Mutations in a nanobody designed against a Vulcanimicrobiota protein

The target is a carboxypeptidase regulatory-like domain-containing protein from a Vulcanimicrobiota bacterium.

Target sequence: MKQLAIILALAGTFAVPALAQQQPGGISGTVVDVKTGQPIAHATLYYYRSPYLEHGPNRIMTLETNSKGYFSNITLEPGRYVVMARFPGKVQGCAVDDVMSGEVARVRIEMGHDALMCSGPRVHPALVDPNASADVYRI

Starting nanobody, numbered sequentially along the chain: EVQLVESGGGLVQTGDSLRLSCAASGSTSSIFLWAWFRQAPGKQRELVARVFIYGDTNYADFAKVRFTISRDTAKQTVYLQMSSLRPEDTAVYYCAVATDSYDYWGQGTQVTVSS

Co-folded model of the target and the binder:
Amino acid sequence: MKQLAIILALAGTFAVPALAQQQPGGISGTVVDVKTGQPIAHATLYYYRSPYLEHGPNRIMTLETNSKGYFSNITLEPGRYVVMARFPGKVQGCAVDDVMSGEVARVRIEMGHDALMCSGPRVHPALVDPNASADVYRI
Amino acid sequence: EVQLVESGGGLVQTGDSLRLSCAASGSTSSIFLWAWFRQAPGKQRELVARVFIYGDTNYADFAKVRFTISRDTAKQTVYLQMSSLRPEDTAVYYCAVATDSYDYWGQGTQVTVSS
Repeated sequence: MKQLAIILALAGTFAVPALAQQQPGGISGTVVDVKTGQPIAHATLYYYRSPYLEHGPNRIMTLETNSKGYFSNITLEPGRYVVMARFPGKVQGCAVDDVMSGEVARVRIEMGHDALMCSGPRVHPALVDPNASADVYRI
Repeated sequence: EVQLVESGGGLVQTGDSLRLSCAASGSTSSIFLWAWFRQAPGKQRELVARVFIYGDTNYADFAKVRFTISRDTAKQTVYLQMSSLRPEDTAVYYCAVATDSYDYWGQGTQVTVSS
């Protein structure tokens, strides 16, 4: 996605707002077994810039963790990313984090949380009663 | 914000089938995970089934053969098709979704399976 340059006329004719300057960002991290804390090599990552819409511009991308359970992509458009990890025989893990221009977000994805919606932090965590109307909870 | 409304619960007989529906409204474009949970009296809430935006599903062991989760993306609705129902399936069934910022839960719908 390209960022628009906004040119404002001042006494010197132009101002360049922060939105006119965009650098790629990144996401990196590890995938671990939630019980043992051990890295999971060769797990498949599915990740995308939220939101994913069937005919939208954002695409689901894939990566694989290396032999030490690490993954990285440093060529991402800034934005909020959903990352989901899959490995045969293990309950999937996930994380959501913000990728900032010129920075690398770091996440830790725990696999094996079969009673949770998604492990890991969100941009706006809240604590709620899971039985409350319209309220939500986070872990 | 996302609002979830479950429907389709009720009283049925052992061996019957039942389809639960969960309609999502509001800011639904950031949902990446849809799930059904259930809670029987005196028990902890447990996962029944979930589906990820990339298509993968998970089922609890008790649900793998008899239950199917599915989505209708045009209607922003997730379903739980339950077949061969047993008295031990009696519970309040909850719809839940994960978004990129928050998890949302429905109010629940009662399913009661009699002998």

Nothing here is measured in a laboratory: all structures and outcomes are computed predictions.

Trial 1. In the binder's CDR2, tyrosine 54 to phenylalanine removes the hydroxyl from a ring that rests against target Tyr46 and Met84. The modelled interface improves, and the variant becomes the incumbent. Phe54 lies among target Tyr48, Tyr52, Ile60 and Met84, while binder Phe52, Asp56 and Asn58 also gain contacts. A wholly nonpolar ring probably settles more easily into this hydrophobic patch.

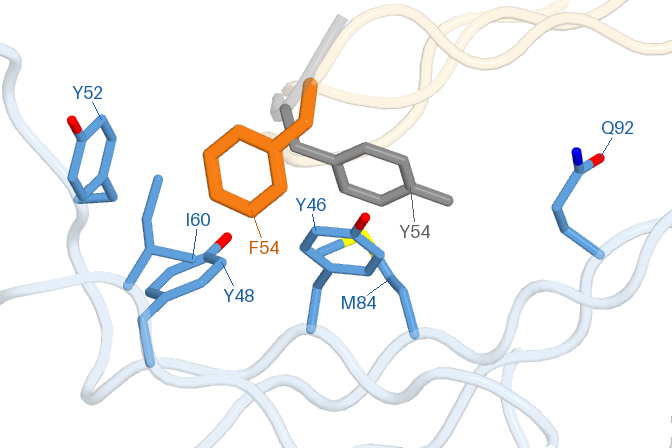
Tyrosine 54 to phenylalanine, with the old side chain in gray, the new one in orange, and target residues including Tyr46, Tyr48, Ile60 and Met84 in blue. Each close-up shows one of several predicted models, with close polar atoms joined by dashes; a bond that most other predictions lack is treated as absent in the text.

Trial 2. Leucine 33 to proline in CDR1 is paired with phenylalanine 52 to tyrosine in CDR2. The leucine contacts target Leu116, and the phenylalanine meets target Met84, Gln92 and Cys94. The variant is less likely to bind, by the model, and is dropped. Pro33 only grazes Leu116, and the new tyrosine loses Cys94. Reduced nonpolar contact at either position could be responsible.

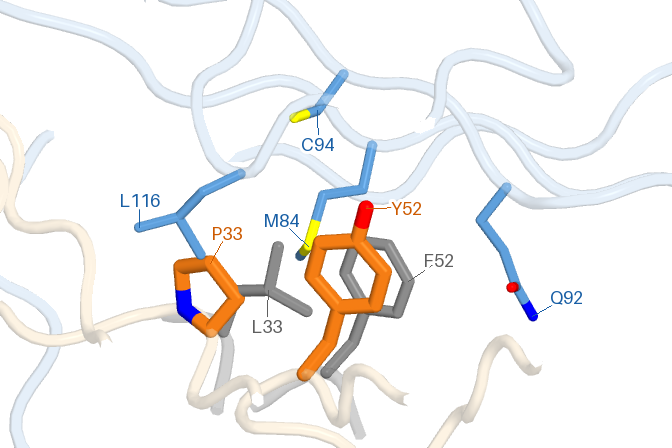
Leucine 33 to proline and phenylalanine 52 to tyrosine, near target Met84, Gln92, Cys94 and Leu116.

Trial 3. The mutations are phenylalanine 32 to tryptophan and phenylalanine 52 to histidine. Phe32, in CDR1, sits against target Val82, Cys94, Val96 and Cys118, sharing Cys94 with Phe52. The modelled interface deteriorates sharply, and neither mutation is kept. The binder can no longer be placed reliably. Tryptophan may crowd the site at 32, or histidine may be too polar at 52.

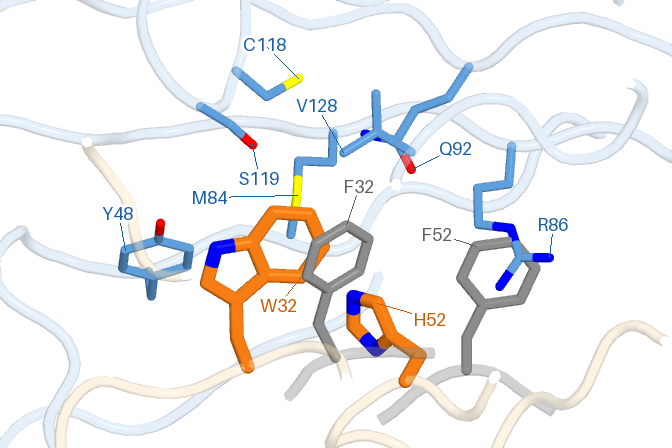
Phenylalanine 32 to tryptophan and phenylalanine 52 to histidine, with target Met84, Gln92 and Cys118.

Trial 4. Isoleucine 53 to alanine shortens a CDR2 side chain lying on target Tyr52 and Met84, and alanine 98 to serine alters a CDR3 contact with target Leu116. Together they are predicted to diminish binding, so the incumbent stands. Ala53 just reaches target Tyr48, Ser98 only brushes Leu116, and binder Asn58 loses its hydrogen bond to target Gln92. The loss of hydrophobic bulk is a plausible cause.

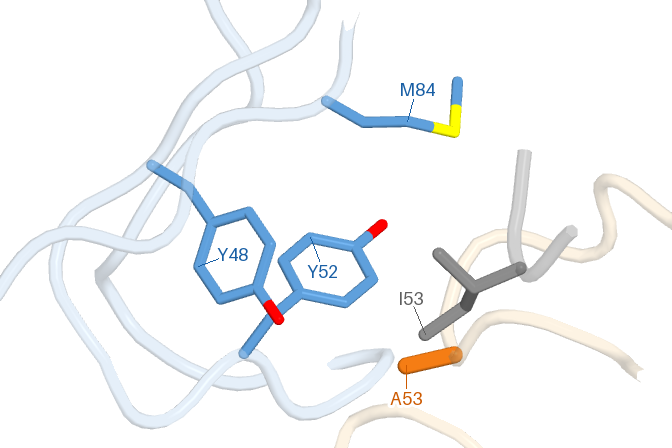
Isoleucine 53 to alanine, beside target Tyr48, Tyr52 and Met84.

Trial 5. CDR3 receives alanine 96 to aspartate and aspartate 100 to tyrosine. Ala96 lightly touches target Leu116, while Asp100 hydrogen-bonds to target Ser50 and, through the backbone, to Arg80. By the model, the variant is far less likely to bind, and it is discarded. Its position on the target is unresolved. Burying a charge at 96 or disrupting the polar contacts at 100 could each explain this.

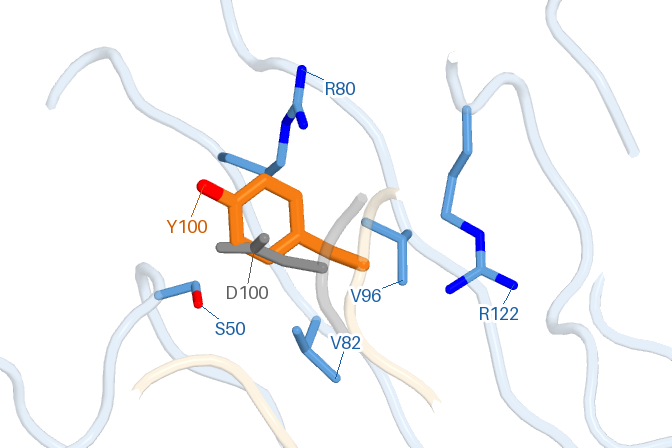
Aspartate 100 to tyrosine, laid onto the incumbent's pose near target Ser50 and Arg80.

Trial 6. Alanine 98 to serine is tested alone, adding a hydroxyl to the binder residue beside target Leu116. Predicted binding is essentially unchanged, and the alanine stays. Ser98 makes only glancing contact with target Met117 and Arg122. This tolerance suggests that removing Ile53 accounts for the loss in trial 4.

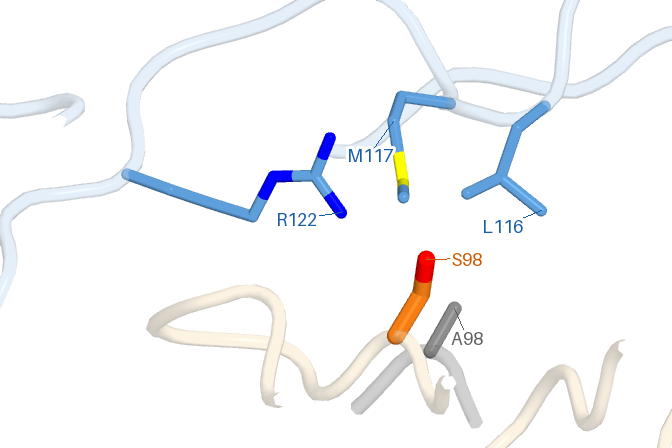
Alanine 98 to serine, with target Leu116, Met117 and Arg122.

Trial 7. Alanine 96 to tyrosine and threonine 99 to tryptophan put large rings into CDR3. Ala96 lies at the edge of target Leu116, and the Thr99 backbone hydrogen-bonds to target Arg122. The pair is predicted to diminish binding greatly and is rejected. No dependable pose emerges. The rings may crowd the interface or distort the loop. Both variants that replace Ala96 fare badly, but each carries a second mutation.

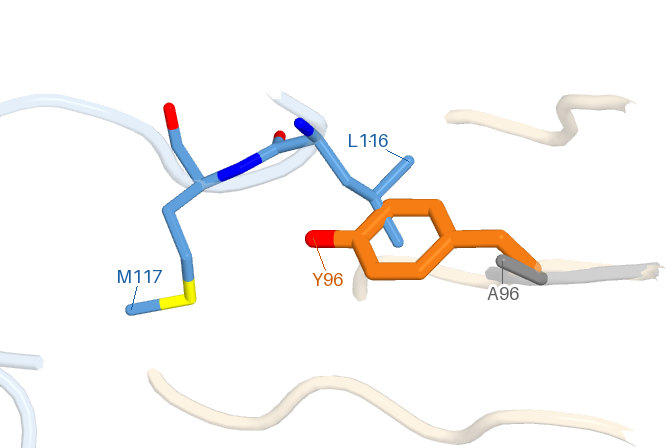
Alanine 96 to tyrosine, superimposed on the incumbent's pose beside target Leu116 and Met117.

Trial 8. Serine 29 to threonine in CDR1 accompanies valine 97 to isoleucine in CDR3. Ser29 skims target Pro51, Tyr52 and Leu53, and Val97 skims target Leu116. The modelled interface holds about level, leaving the incumbent in place. Thr29 now rests on Leu53, while Ile97 has no persistent target contact. Both positions seem peripheral enough to accept an extra methyl group.

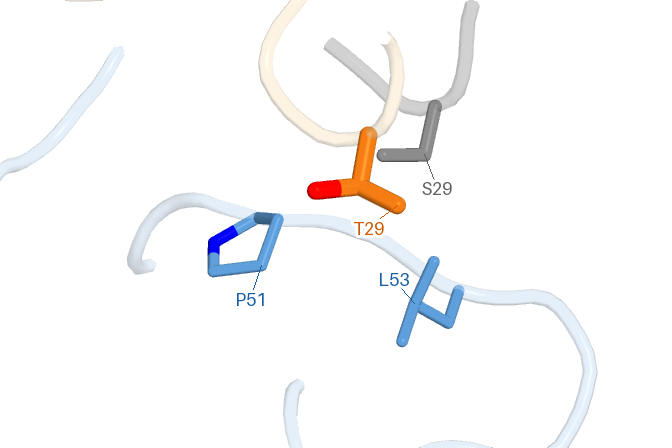
Serine 29 to threonine, near target Pro51 and Leu53.

Trial 9. Tyrosine 102 to valine removes a CDR3 ring that lies along target Val123, His124 and Pro125. The variant is about as likely to bind, by the model, and is not adopted. Val102 retains only the Val123 contact, so the ring's wider reach apparently adds little.

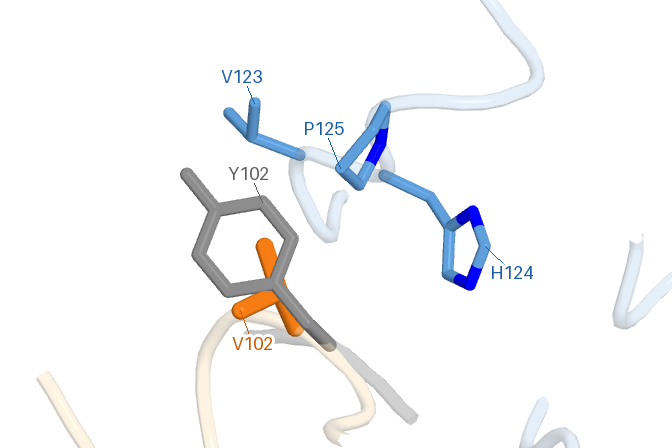
Tyrosine 102 to valine, alongside target Val123, His124 and Pro125.

Trial 10. Arginine 50 to asparagine replaces a CDR2 residue that hydrogen-bonds to the backbone of target Gln92 and Ala115. The modelled interface deteriorates, and the arginine is retained. Asn50 makes no lasting contact with the target, and the binder shifts position. Asparagine is probably too short to reach the backbone groups that arginine bridges.

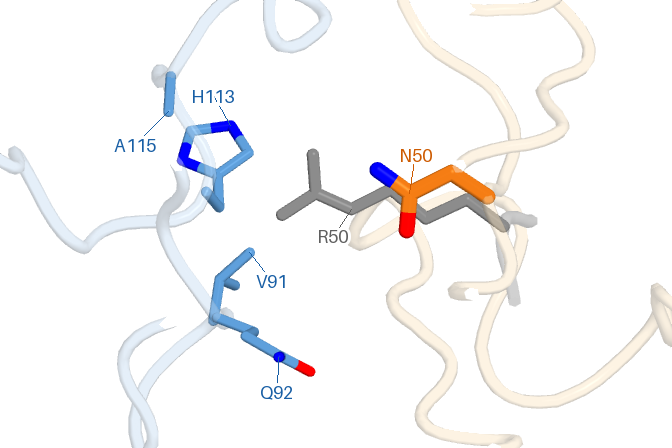
Arginine 50 to asparagine, with target Gln92, His113 and Ala115.

Trial 11. Serine 30 to glycine removes the side chain of a CDR1 residue in light contact with target Ser50 and Pro51. Predicted binding stays much the same, as does the incumbent. Gly30 still brushes Ser50, consistent with a rim position where the side chain matters little.

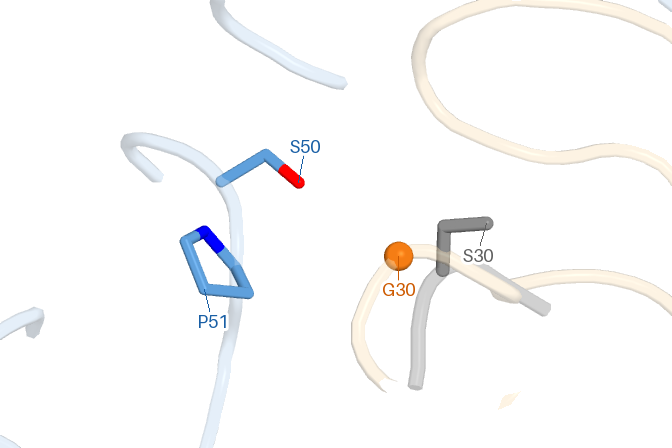
Serine 30 to glycine, next to target Ser50 and Pro51.

Trial 12. Serine 29 to threonine returns with phenylalanine 52 to tryptophan. The serine grazes target residues Pro51 to Leu53, and the phenylalanine contacts target Met84, Gln92 and Cys94. The combination is predicted to boost binding and becomes the incumbent. Thr29 meets Leu53, and Trp52 keeps the phenylalanine's partners. Binder Asp56 gains a hydrogen bond to Gln92, although binder Arg50 loses its bond to that residue's backbone.

Because Thr29 brings no evident gain in trial 8, tryptophan is the likelier source. Its broad, mostly nonpolar ring may cover this surface better than phenylalanine, tyrosine or histidine, though none of the replacements is tested alone.

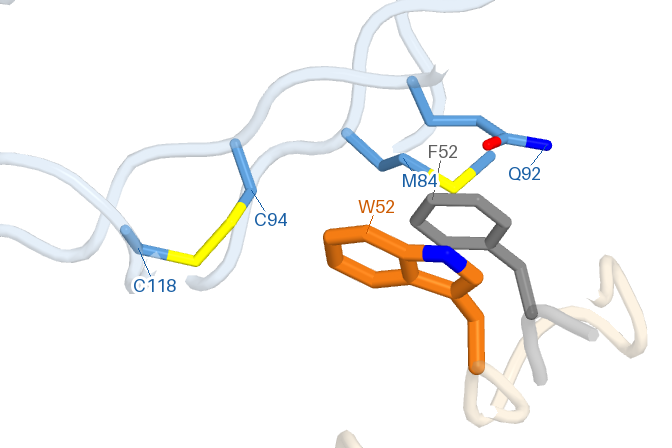
Phenylalanine 52 to tryptophan, among target Met84, Gln92, Cys94 and Cys118.

Trial 13. Threonine 29 to serine undoes the CDR1 change beside target Leu53, while asparagine 58 to aspartate alters a CDR2 residue hydrogen-bonded to target Gln92. The model makes this variant less likely to bind, and it is set aside. Ser29 returns to its faint contacts, and Asp58 lies against target Val91. Neither Asp58 nor binder Asp56 hydrogen-bonds to Gln92, though Arg50 regains its backbone bond there. Given trial 8, the aspartate is the stronger suspect, since it cannot donate a hydrogen bond as the amide can.

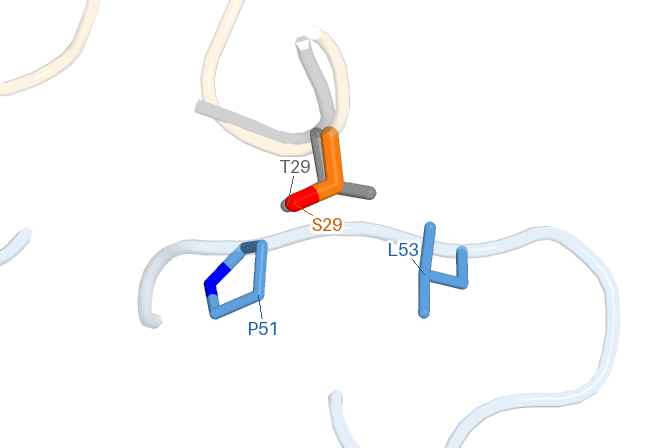
Threonine 29 to serine, near target Pro51 and Leu53.

Trial 14. Aspartate 56 to phenylalanine in CDR2 is combined with aspartate 103 to glycine in CDR3. Asp56 contacts target Met84, forms a salt bridge with Arg86 and hydrogen-bonds to Gln92, whereas Asp103 only brushes target Met117. The modelled interface improves, and both mutations are carried forward. Phe56 lies against target Tyr46, Met84 and Arg86, and Gly103 has no stable contact. The pose shifts: binder Phe54 reaches target Tyr47, and Arg50 trades a backbone bond to target His113 for one to Gln92. Extending the aromatic cluster may outweigh the lost salt bridge, but the glycine could also contribute.

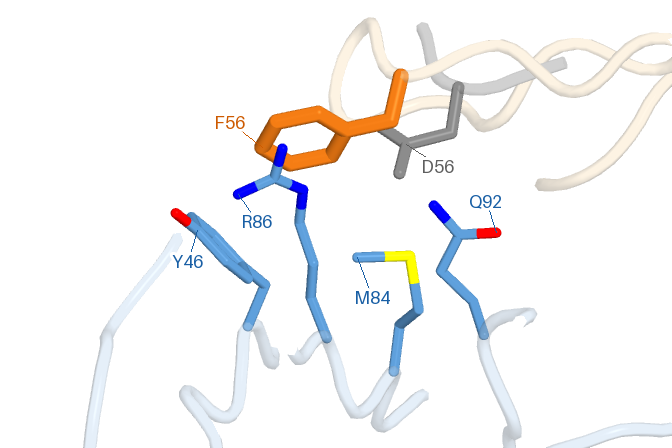
Aspartate 56 to phenylalanine, with target Tyr46, Met84, Arg86 and Gln92.

Trial 15. Serine 101 to asparagine changes a CDR3 residue that hydrogen-bonds to target Arg80. Predicted binding shows no clear change, and the serine remains. Asn101 only skims target Arg80, Arg122 and Val123, and binder Arg50 loses its bond to the Gln92 backbone. The contacts do not explain why these losses are tolerated.

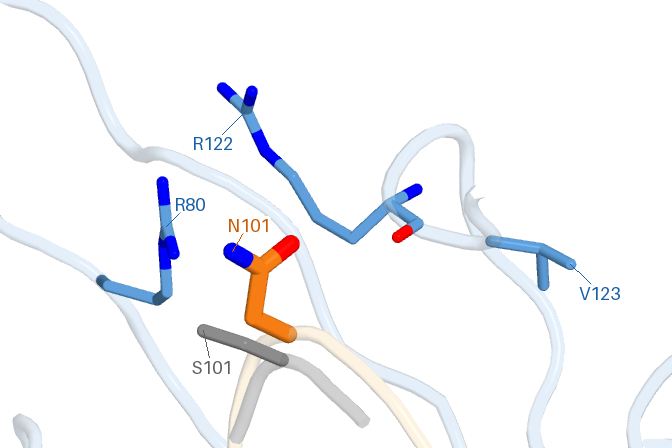
Serine 101 to asparagine, near target Arg80, Arg122 and Val123.

The best design overall is the incumbent from trial 14, carrying Thr29, Trp52, Phe54, Phe56 and Gly103. Its interface is predicted with confidence, and by the model it is far more likely to bind than the starting nanobody.

Final sequence: EVQLVESGGGLVQTGDSLRLSCAASGSTTSIFLWAWFRQAPGKQRELVARVWIFGFTNYADFAKVRFTISRDTAKQTVYLQMSSLRPEDTAVYYCAVATDSYGYWGQGTQVTVSS

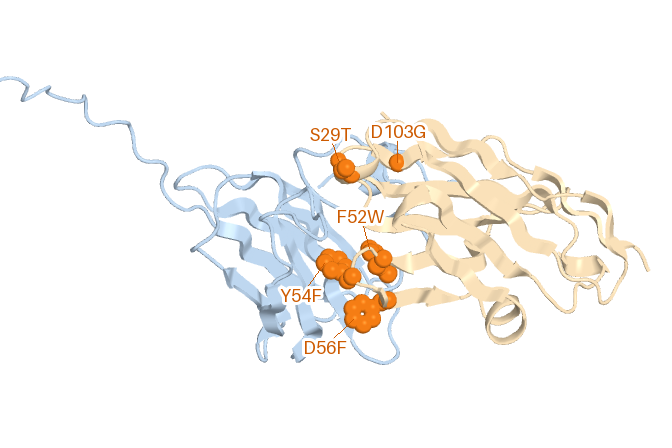
The final complex, with the target in pale blue, the binder in pale orange and side chains that differ from the start as orange spheres.

Against this target, the predictions favor a hydrophobic, largely aromatic CDR2. Binder Trp52, Ile53, Phe54 and Phe56 cover target Met84 and the surrounding Tyr46, Tyr48, Tyr52, Ile60 and Cys94. In CDR1, Phe32 rests on target Val82, Val96 and Cys118, and Leu33 on Leu116. The favored polar contacts are a long arginine at binder position 50 reaching the target backbone, an amide at 58 for target Gln92, and Asp100 facing target Ser50 and Arg80. Binder positions 29, 30, 97, 98, 101 and 102 tolerate the substitutions tried.

The predictions argue against shortening binder Arg50 or Ile53, restoring the hydroxyl at 54 or, probably, placing an acid at 58. With less certainty, because the mutations come in pairs, they also disfavor tryptophan at 32 or 99, proline at 33, tyrosine or histidine at 52, charge or bulk at 96, and tyrosine at 100.